The target is dUTP diphosphatase.

Target sequence: MNIRIKYFTDEIERLRYVDGKSDWIDLRAAKEVELKKGEFALIPLGVAMELPAGYEAHVVPRSSTFKNFGIIQTNSMGVIDETYCGDNDQWFFPAYALRDTVIHVNDRICQFRIMEHQPAVTFEETEKLGNEDRGGHGSTGKS

Starting binder sequence: SSVDKLAGYFEDESPAQARILLLQYRGAMRGQIRRLVEDKDEQARDVAQMSRLIDRSIALVLAR

The two are predicted to dock like this:
């Protein structure tokens, strides 16, 4: 799969896979952002992409994002659909700071992967599914 | 301000939809704070501060 990508700055490293076997690609802060504890910012990621039809991107923190930067992602997961493909449709990371922090240009603050859209679903309502219970929720979490 | 910036993140949404999304964000952020902050007193303070930011942003969105 080939994705057309626009960079908004020359100051960030070009995107590539890390760790060899990961489906995820790291994303980098495109500008320096200073945050006090309790502040919110949209941190520019310096890219725009033309995703193929039927695909979307999922943006989440790296496992180290909070440890290294003290920020959390306010929308839980960013979903970039194929219509978000304009020359000015830059990607952002919506961050809330739990401590004073400075994020520098080129810092790896989140990651993304590409996913094919799920098939269309329909629902058939029933009073009973007719299967045996798997169990395990109440017996493991309540005792 | 962080209130203005957060409310502006939803500038393309109707006020009603932006409120729904902000309430969902409040829940998700609370969950993250509970997972990441070990000290229970610090956790409670962080949740309260975050909740105030979200509540102010909701008020701003509804006033548009």
């Amino acid at each position: 799969m080939n994705i057309r990508i626009k960079y908004f700055t020359d100051e960030i490293e070009r995107l590539r896979y890390v760790d060899g076997k990961s489906d995820w690609i790291d994303l980098r802060a495109a500008k320096e952002v200073e945050l006090k504890k309790g502040e919110f910012a949209l941190i520019p990621l310096g890219v725009a992409m033309e995703l193929p039809a039927g695909y979307e991107a999922h943006v989440v923190p790296r496992s180290s994002t909070f440890k290294n930067f003290g920020i959390i992602q306010t929308n839980s997961m960013g979903v970039i659909d194929e219509t978000y493909c304009g020359d000015n449709d830059q990607w952002f990371f919506p961050a809330y700071a739990l401590r004073d922090t400075v994020i520098h240009v080129n810092d790896r603050i989140c990651q993304f992967r590409i996913m094919e859209h799920q098939p269309a679903v329909t629902f058939e309502e029933t009073e009973k599914l007719g299967n045996e219970d798997r169990g395990g929720h109440g017996s493991t979490g309540k005792s | 301000s962080s209130v203005d910036k957060l409310a502006g993140y939803f500038e393309d949404e109707s006020p009603a939809q932006a409120r729904i999304l902000l309430l969902q964000y409040r829940g998700a952020m609370r969950g993250q704070i509970r997972r990441l902050v070990e000290d229970k007193d610090e956790q409670a303070r962080d949740v309260a501060q975050m909740s105030r930011l979200i509540d102010r942003s909701i008020a701003l969105v509804l006033a548009r």

All structures and binding outcomes described here were predicted by computation, and none was measured.

The first variant paired K5A with D46K, which made the binder far inferior in predicted binding to its parent, the starting design. In the parent, binder K5 rested on target F40, while binder D46 formed a salt bridge with target K37 and touched L98. The variant could not be placed reliably on the target. Putting a lysine opposite K37 plausibly turned attraction into repulsion, although K5A may have contributed too.

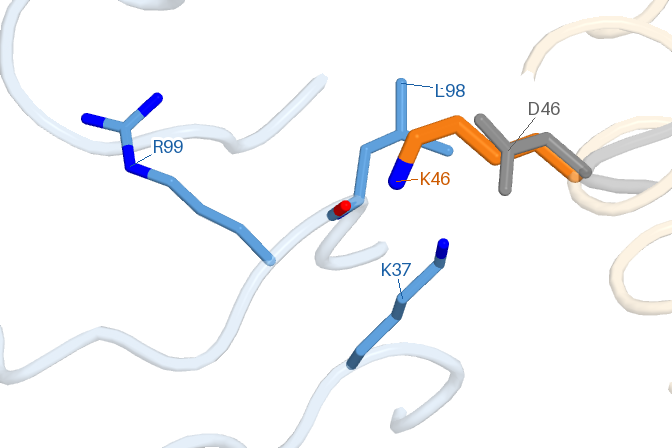
D46K is overlaid on the parent's pose near target K37, L98 and R99, with the old side chain gray, the new one orange and target residues blue. Here and below, any dashes link polar atoms that lie close in one sampled model; the text goes by what most predictions agree on, which may be fewer bonds.

The Y25H variant's modelled binding underperformed the parent by a wide margin. Y25, on the binder's second helix, had lain against target T74 and N75, and with histidine there no dependable complex emerged. The smaller, more polar ring may have supplied too little packing in this particular sequence.

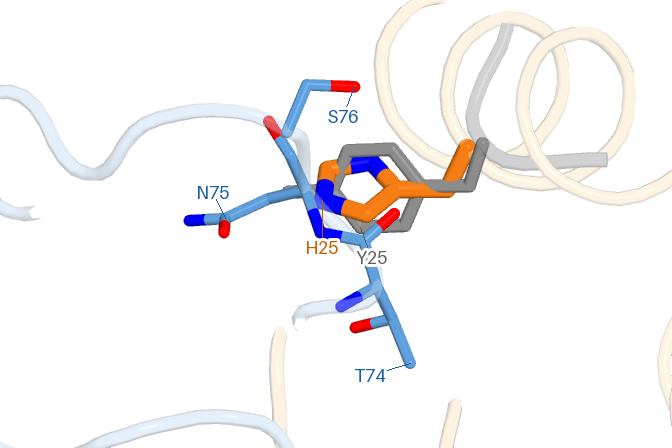
Y25H is superimposed on the parent's pose beside target T74, N75 and S76.

The predicted effect of M29R with Q32R was that binding got much weaker. Binder M29 had nestled among target I72, T74 and Y96, while binder Q32 touched I72 and hydrogen-bonded to the backbone of Q73. The variant had no convincing binding mode, perhaps because two long, positively charged side chains were costly to bury against a largely nonpolar patch.

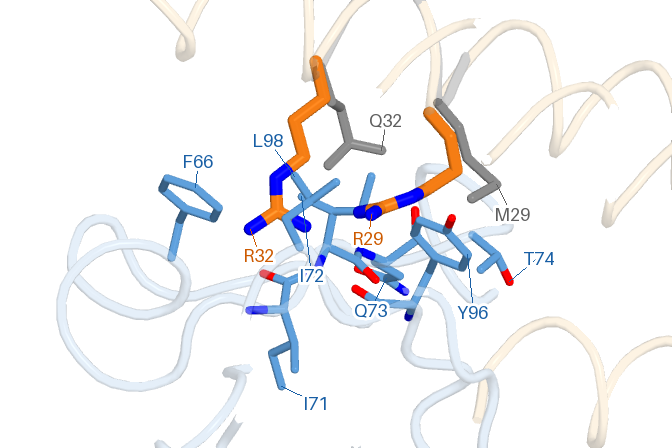
M29R and Q32R are laid onto the parent's pose among target F66, I71, I72, Q73, T74, Y96 and L98.

Y25L together with M50A pushed computed binding sharply downward. In the parent, M50 on the third helix lay against target Y96 and also hydrogen-bonded to it through the binder's backbone. Alanine removed most of that side chain, while leucine took away the aromatic ring facing target T74 and N75. Either loss could explain why the binder's placement became uncertain.

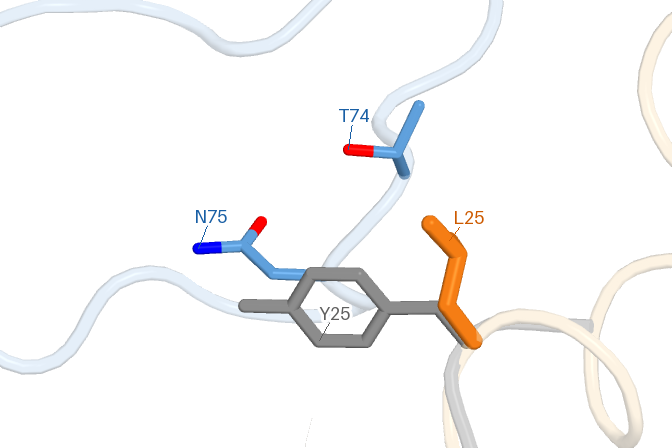
Y25L is shown in the parent's pose with target T74 and N75.

In terms of binding the target, M29L plus D46L was predicted to make the binder greatly inferior to the parent. No trustworthy arrangement of the two proteins was found. Leucine at binder position 46 could not keep the salt bridge to target K37, and a branched leucine at 29 may have fitted among target I72, T74 and Y96 less readily than flexible methionine.

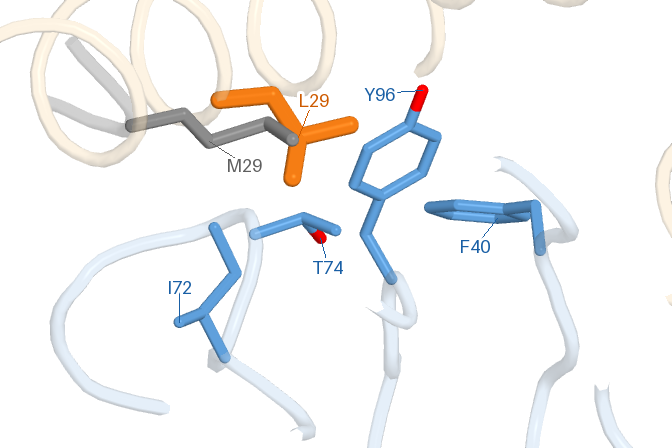
M29L is shown with target F40, I72, T74 and Y96.

The variant carrying Y25H and D39S fell far short of the parent in modelled binding. Binder D39 sat in a loop and had no consistent contact with the target, whereas Y25 had covered target T74 and N75. As with Y25H alone, the complex was poorly defined, so the loop mutation evidently offered no rescue.

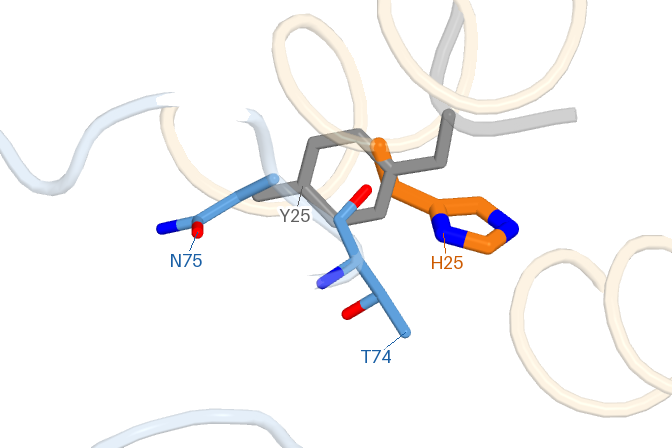
Y25H appears next to target T74 and N75.

The expected effect of L6F with Y9W was much weaker binding. Both positions lay on the binder's first helix, where L6 had touched target F40, and Y9 had met target L42 and P94 while hydrogen-bonding to N75. The variant lacked a credible docked position. Enlarging two side chains a helical turn apart may have crowded this face, although neither mutation was tested alone.

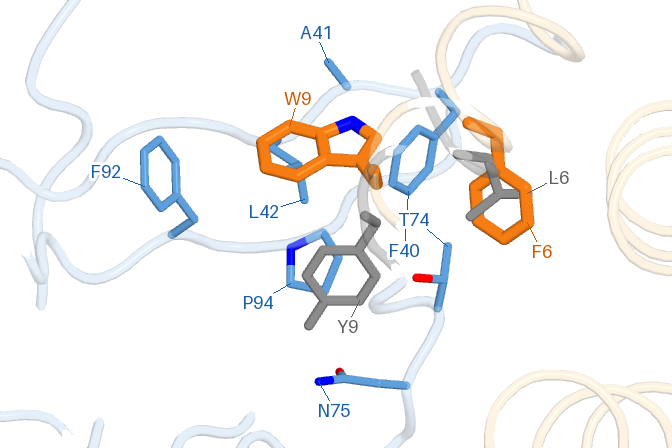
Y9W and L6F are overlaid on the parent's pose with target F40, A41, L42, T74, N75, F92 and P94.

Combining L6I and L36M drove predicted binding steeply downward. Binder L6 had leaned on target F40, and binder L36 on target F66, but the variant gave no reliable picture of either contact. Both mutations preserved hydrophobicity and roughly preserved size, which suggested that side-chain shape mattered at one or both sites.

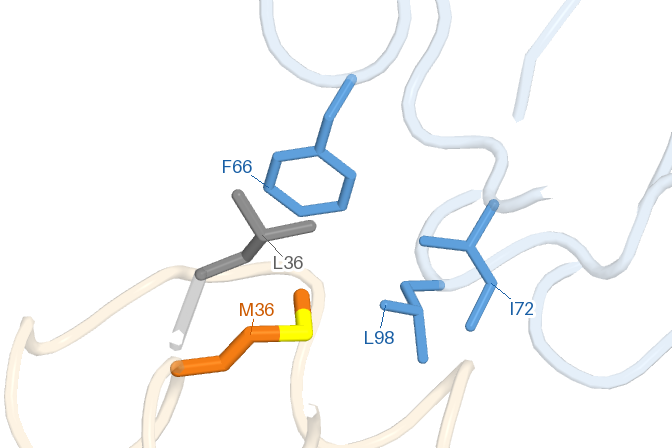
L36M is placed in the parent's pose near target F66, I72 and L98.

Together, S2Q, L6V, L36R and Q49M made the binder inferior to the parent in computed binding. Binder Q2 kept serine's hydrogen bond to the backbone of target F40 but leaned on E39 instead of F40. V6 and R36 still met target F40 and F66, respectively, whereas M49 only grazed target K37, G38 and Y96, where glutamine had sat against G38.

Elsewhere, binder Y9 gained contact with target F40 and A41 but lost P94 and its hydrogen bond to N75. Target F40 also picked up binder Y25 and lost K5. The interface seemed to have shifted, and no single mutation could be blamed.

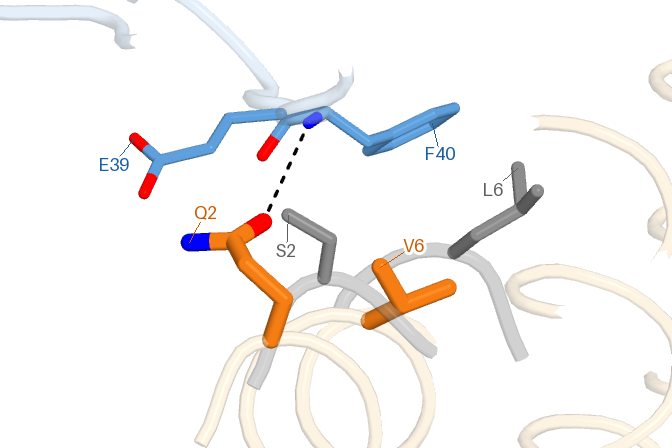
S2Q and L6V are drawn with target E39 and F40.

The S2F variant's predicted binding underperformed the parent. Phenylalanine spread across target E39, F40 and Y96, but the hydrogen bond from serine to the F40 backbone disappeared. Binder K5 also left F40, and binder Y9 lost its links to target N75 and P94. Extra nonpolar surface at position 2 apparently did not make up for losing a small polar side chain able to pair with the target's backbone.

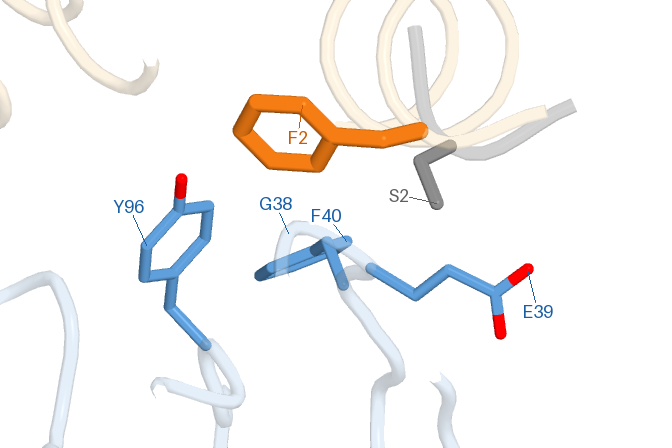
S2F is shown alongside target G38, E39, F40 and Y96.

The modelled effect of L36M alone was that binding got far weaker. Leucine's contact with target F66 gave way to a complex too uncertain to interpret. This mutation was therefore enough to account for the earlier result with L6I. Methionine's more flexible, unbranched chain may have suited the site poorly, though the contacts did not establish why.

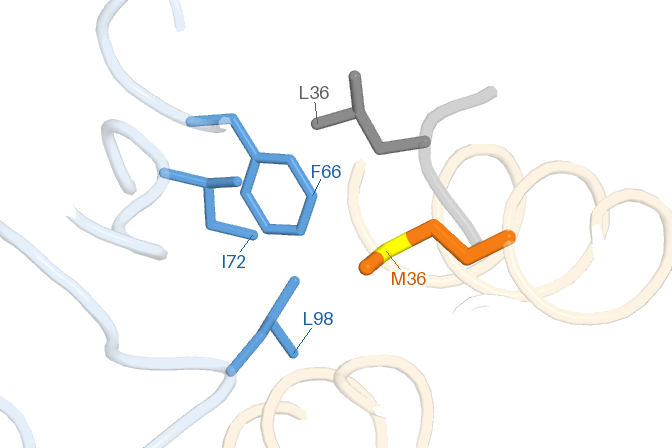
L36M is superimposed on the parent's pose with target F66, I72 and L98.

Y9S, A28V, M29E and I33L jointly pushed expected binding far downward. In the parent, binder A28 had only brushed target S76, and binder I33 had rested on target L98. The variant found no well-defined position. Serine removed the ring that had covered target L42 and P94, and glutamate brought a charge to the patch around I72 and Y96. Both were plausible causes, but neither was isolated.

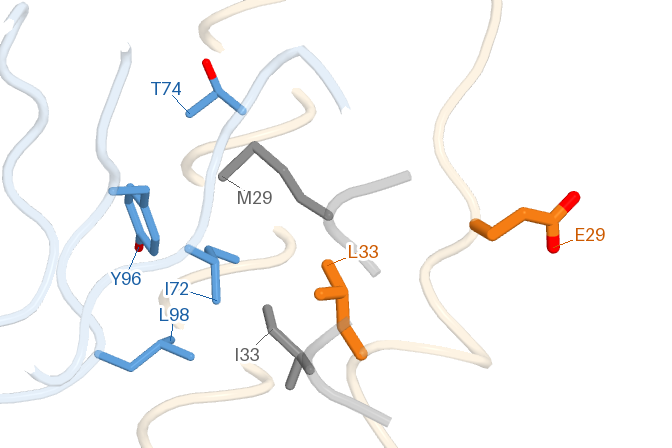
M29E and I33L are laid onto the parent's pose beside target I72, T74, Y96 and L98.

For binding the target, Y9F with M50W was predicted to leave the binder inferior to the parent. F9 stayed on target L42 and P94 but lacked the hydroxyl that had bonded to N75. W50 retained both the packing and the backbone hydrogen bond with target Y96, and also reached T74. Meanwhile, binder Q32 lost its bond to the backbone of target Q73, hinting that the bulky tryptophan may have disturbed the neighbouring helix.

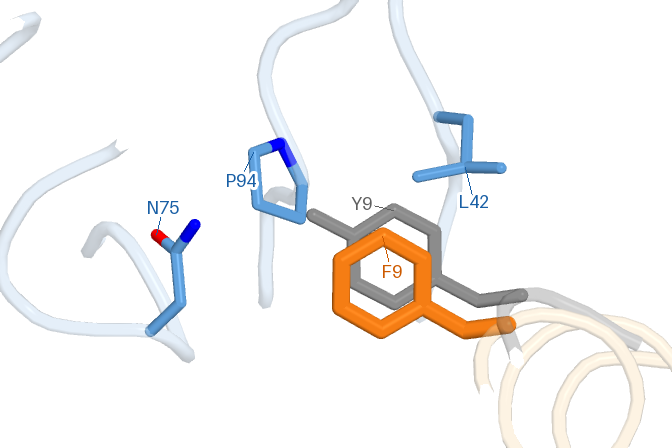
Y9F is drawn beside target L42, N75 and P94.

The L36V variant outperformed the parent in computed binding. Valine kept the contact with target F66, while binder Q32 gained a hydrogen bond to target S76 and binder Y9 lost its bond to N75. The shorter side chain may have let the second helix settle differently against the target. L36V was carried forward, and this variant replaced the starting design as the parent.

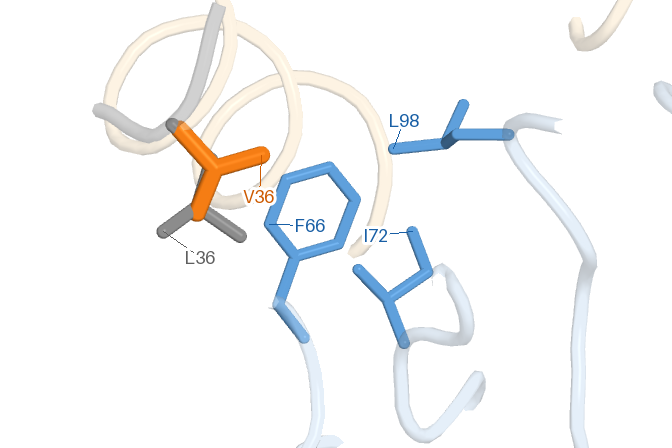
L36V is shown with target F66, I72 and L98.

The predicted effect of adding S2N and Q32E was that binding got stronger. In the parent, binder S2 had touched target E39 and F40 and hydrogen-bonded to the F40 backbone. N2 lay against E39 and bonded to the backbones of both G38 and F40, a role suited to an amide that can donate and accept hydrogen bonds. Binder E32 remained on target I72 but gave up glutamine's bonds to Q73 and S76.

Binder A28 now settled against target S76, while K5 lost target F40 and Y9 lost target P94. Asparagine's added backbone bond was an appealing explanation, but the two mutations were never separated. Both passed into the new parent.

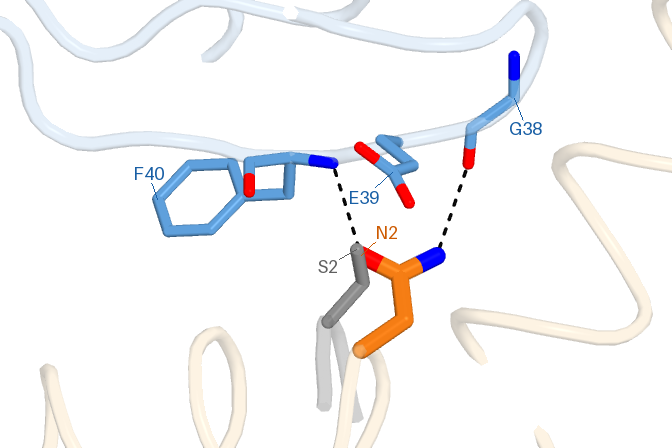
S2N appears with target G38, E39 and F40.

Introducing Y25H, V36L, V47I and S51N pushed modelled binding upward from that parent. H25 met target T74 and N75 as tyrosine had, the restored L36 stayed on target F66, and binder Y9 regained target P94. Positions 47 and 51, on the binder's third helix, made no lasting contact with the target before or after. All four mutations were kept.

Y25H had been very damaging in the starting design, and V36L undid an earlier gain, so a mutation's value appeared to depend on the surrounding sequence. The residues now at 2 and 32, or indirect effects from 47 and 51, may have made the difference. The contacts did not settle the question.

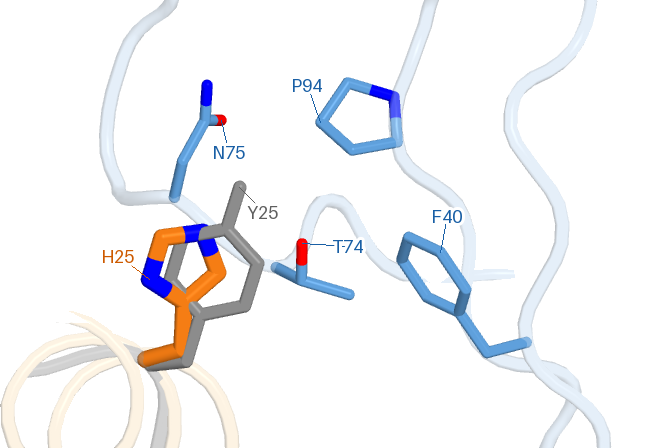
Y25H is shown among target F40, T74, N75 and P94.

This last variant was the best overall, with predicted binding far better than that of the starting design and a confidently modelled interface. It differed from the start by S2N, Y25H, Q32E, V47I and S51N.

Final binder sequence: SNVDKLAGYFEDESPAQARILLLQHRGAMRGEIRRLVEDKDEQARDIAQMNRLIDRSIALVLAR

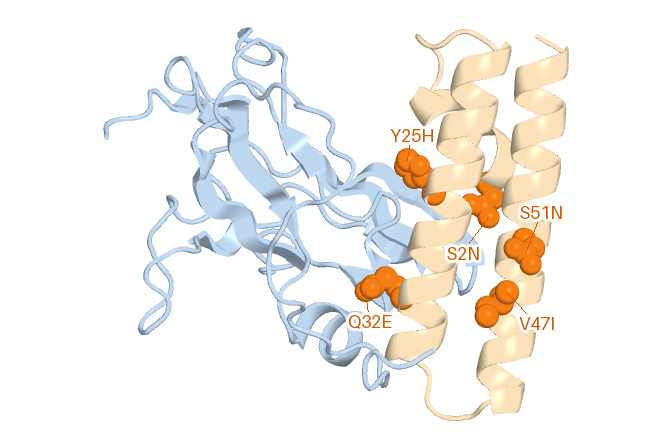
The whole final complex is shown with the target pale blue, the binder pale orange and the side chains that differ from the start as orange spheres.

Against this target, the predictions favored a largely hydrophobic binder face with a few polar anchors. On the first helix, that meant a compact polar residue at position 2, with asparagine bonding to the backbone of target G38 and F40, along with leucine at 6 on F40 and tyrosine at 9 across F40, L42 and P94. On the second helix, they favored methionine at 29 among target I72, T74 and Y96, isoleucine at 33 on L98, and a branched aliphatic residue, valine or leucine, at 36 on F66. Alanine at 28 fitted against target S76, and either glutamine or glutamate at 32 could lie on I72. Position 25 suited a ring over target T74 and N75, though histidine served only alongside the other late mutations. On the third helix, aspartate at 46 paired with target K37, while the nonpolar M50 and L53 covered target Y96.

The predictions disfavored phenylalanine at binder position 2 and methionine at 36, each tested alone. With less certainty, because the mutations came in groups, they also argued against charge at 29, loss of the acid at 46, and much larger or smaller side chains at 9 and 50.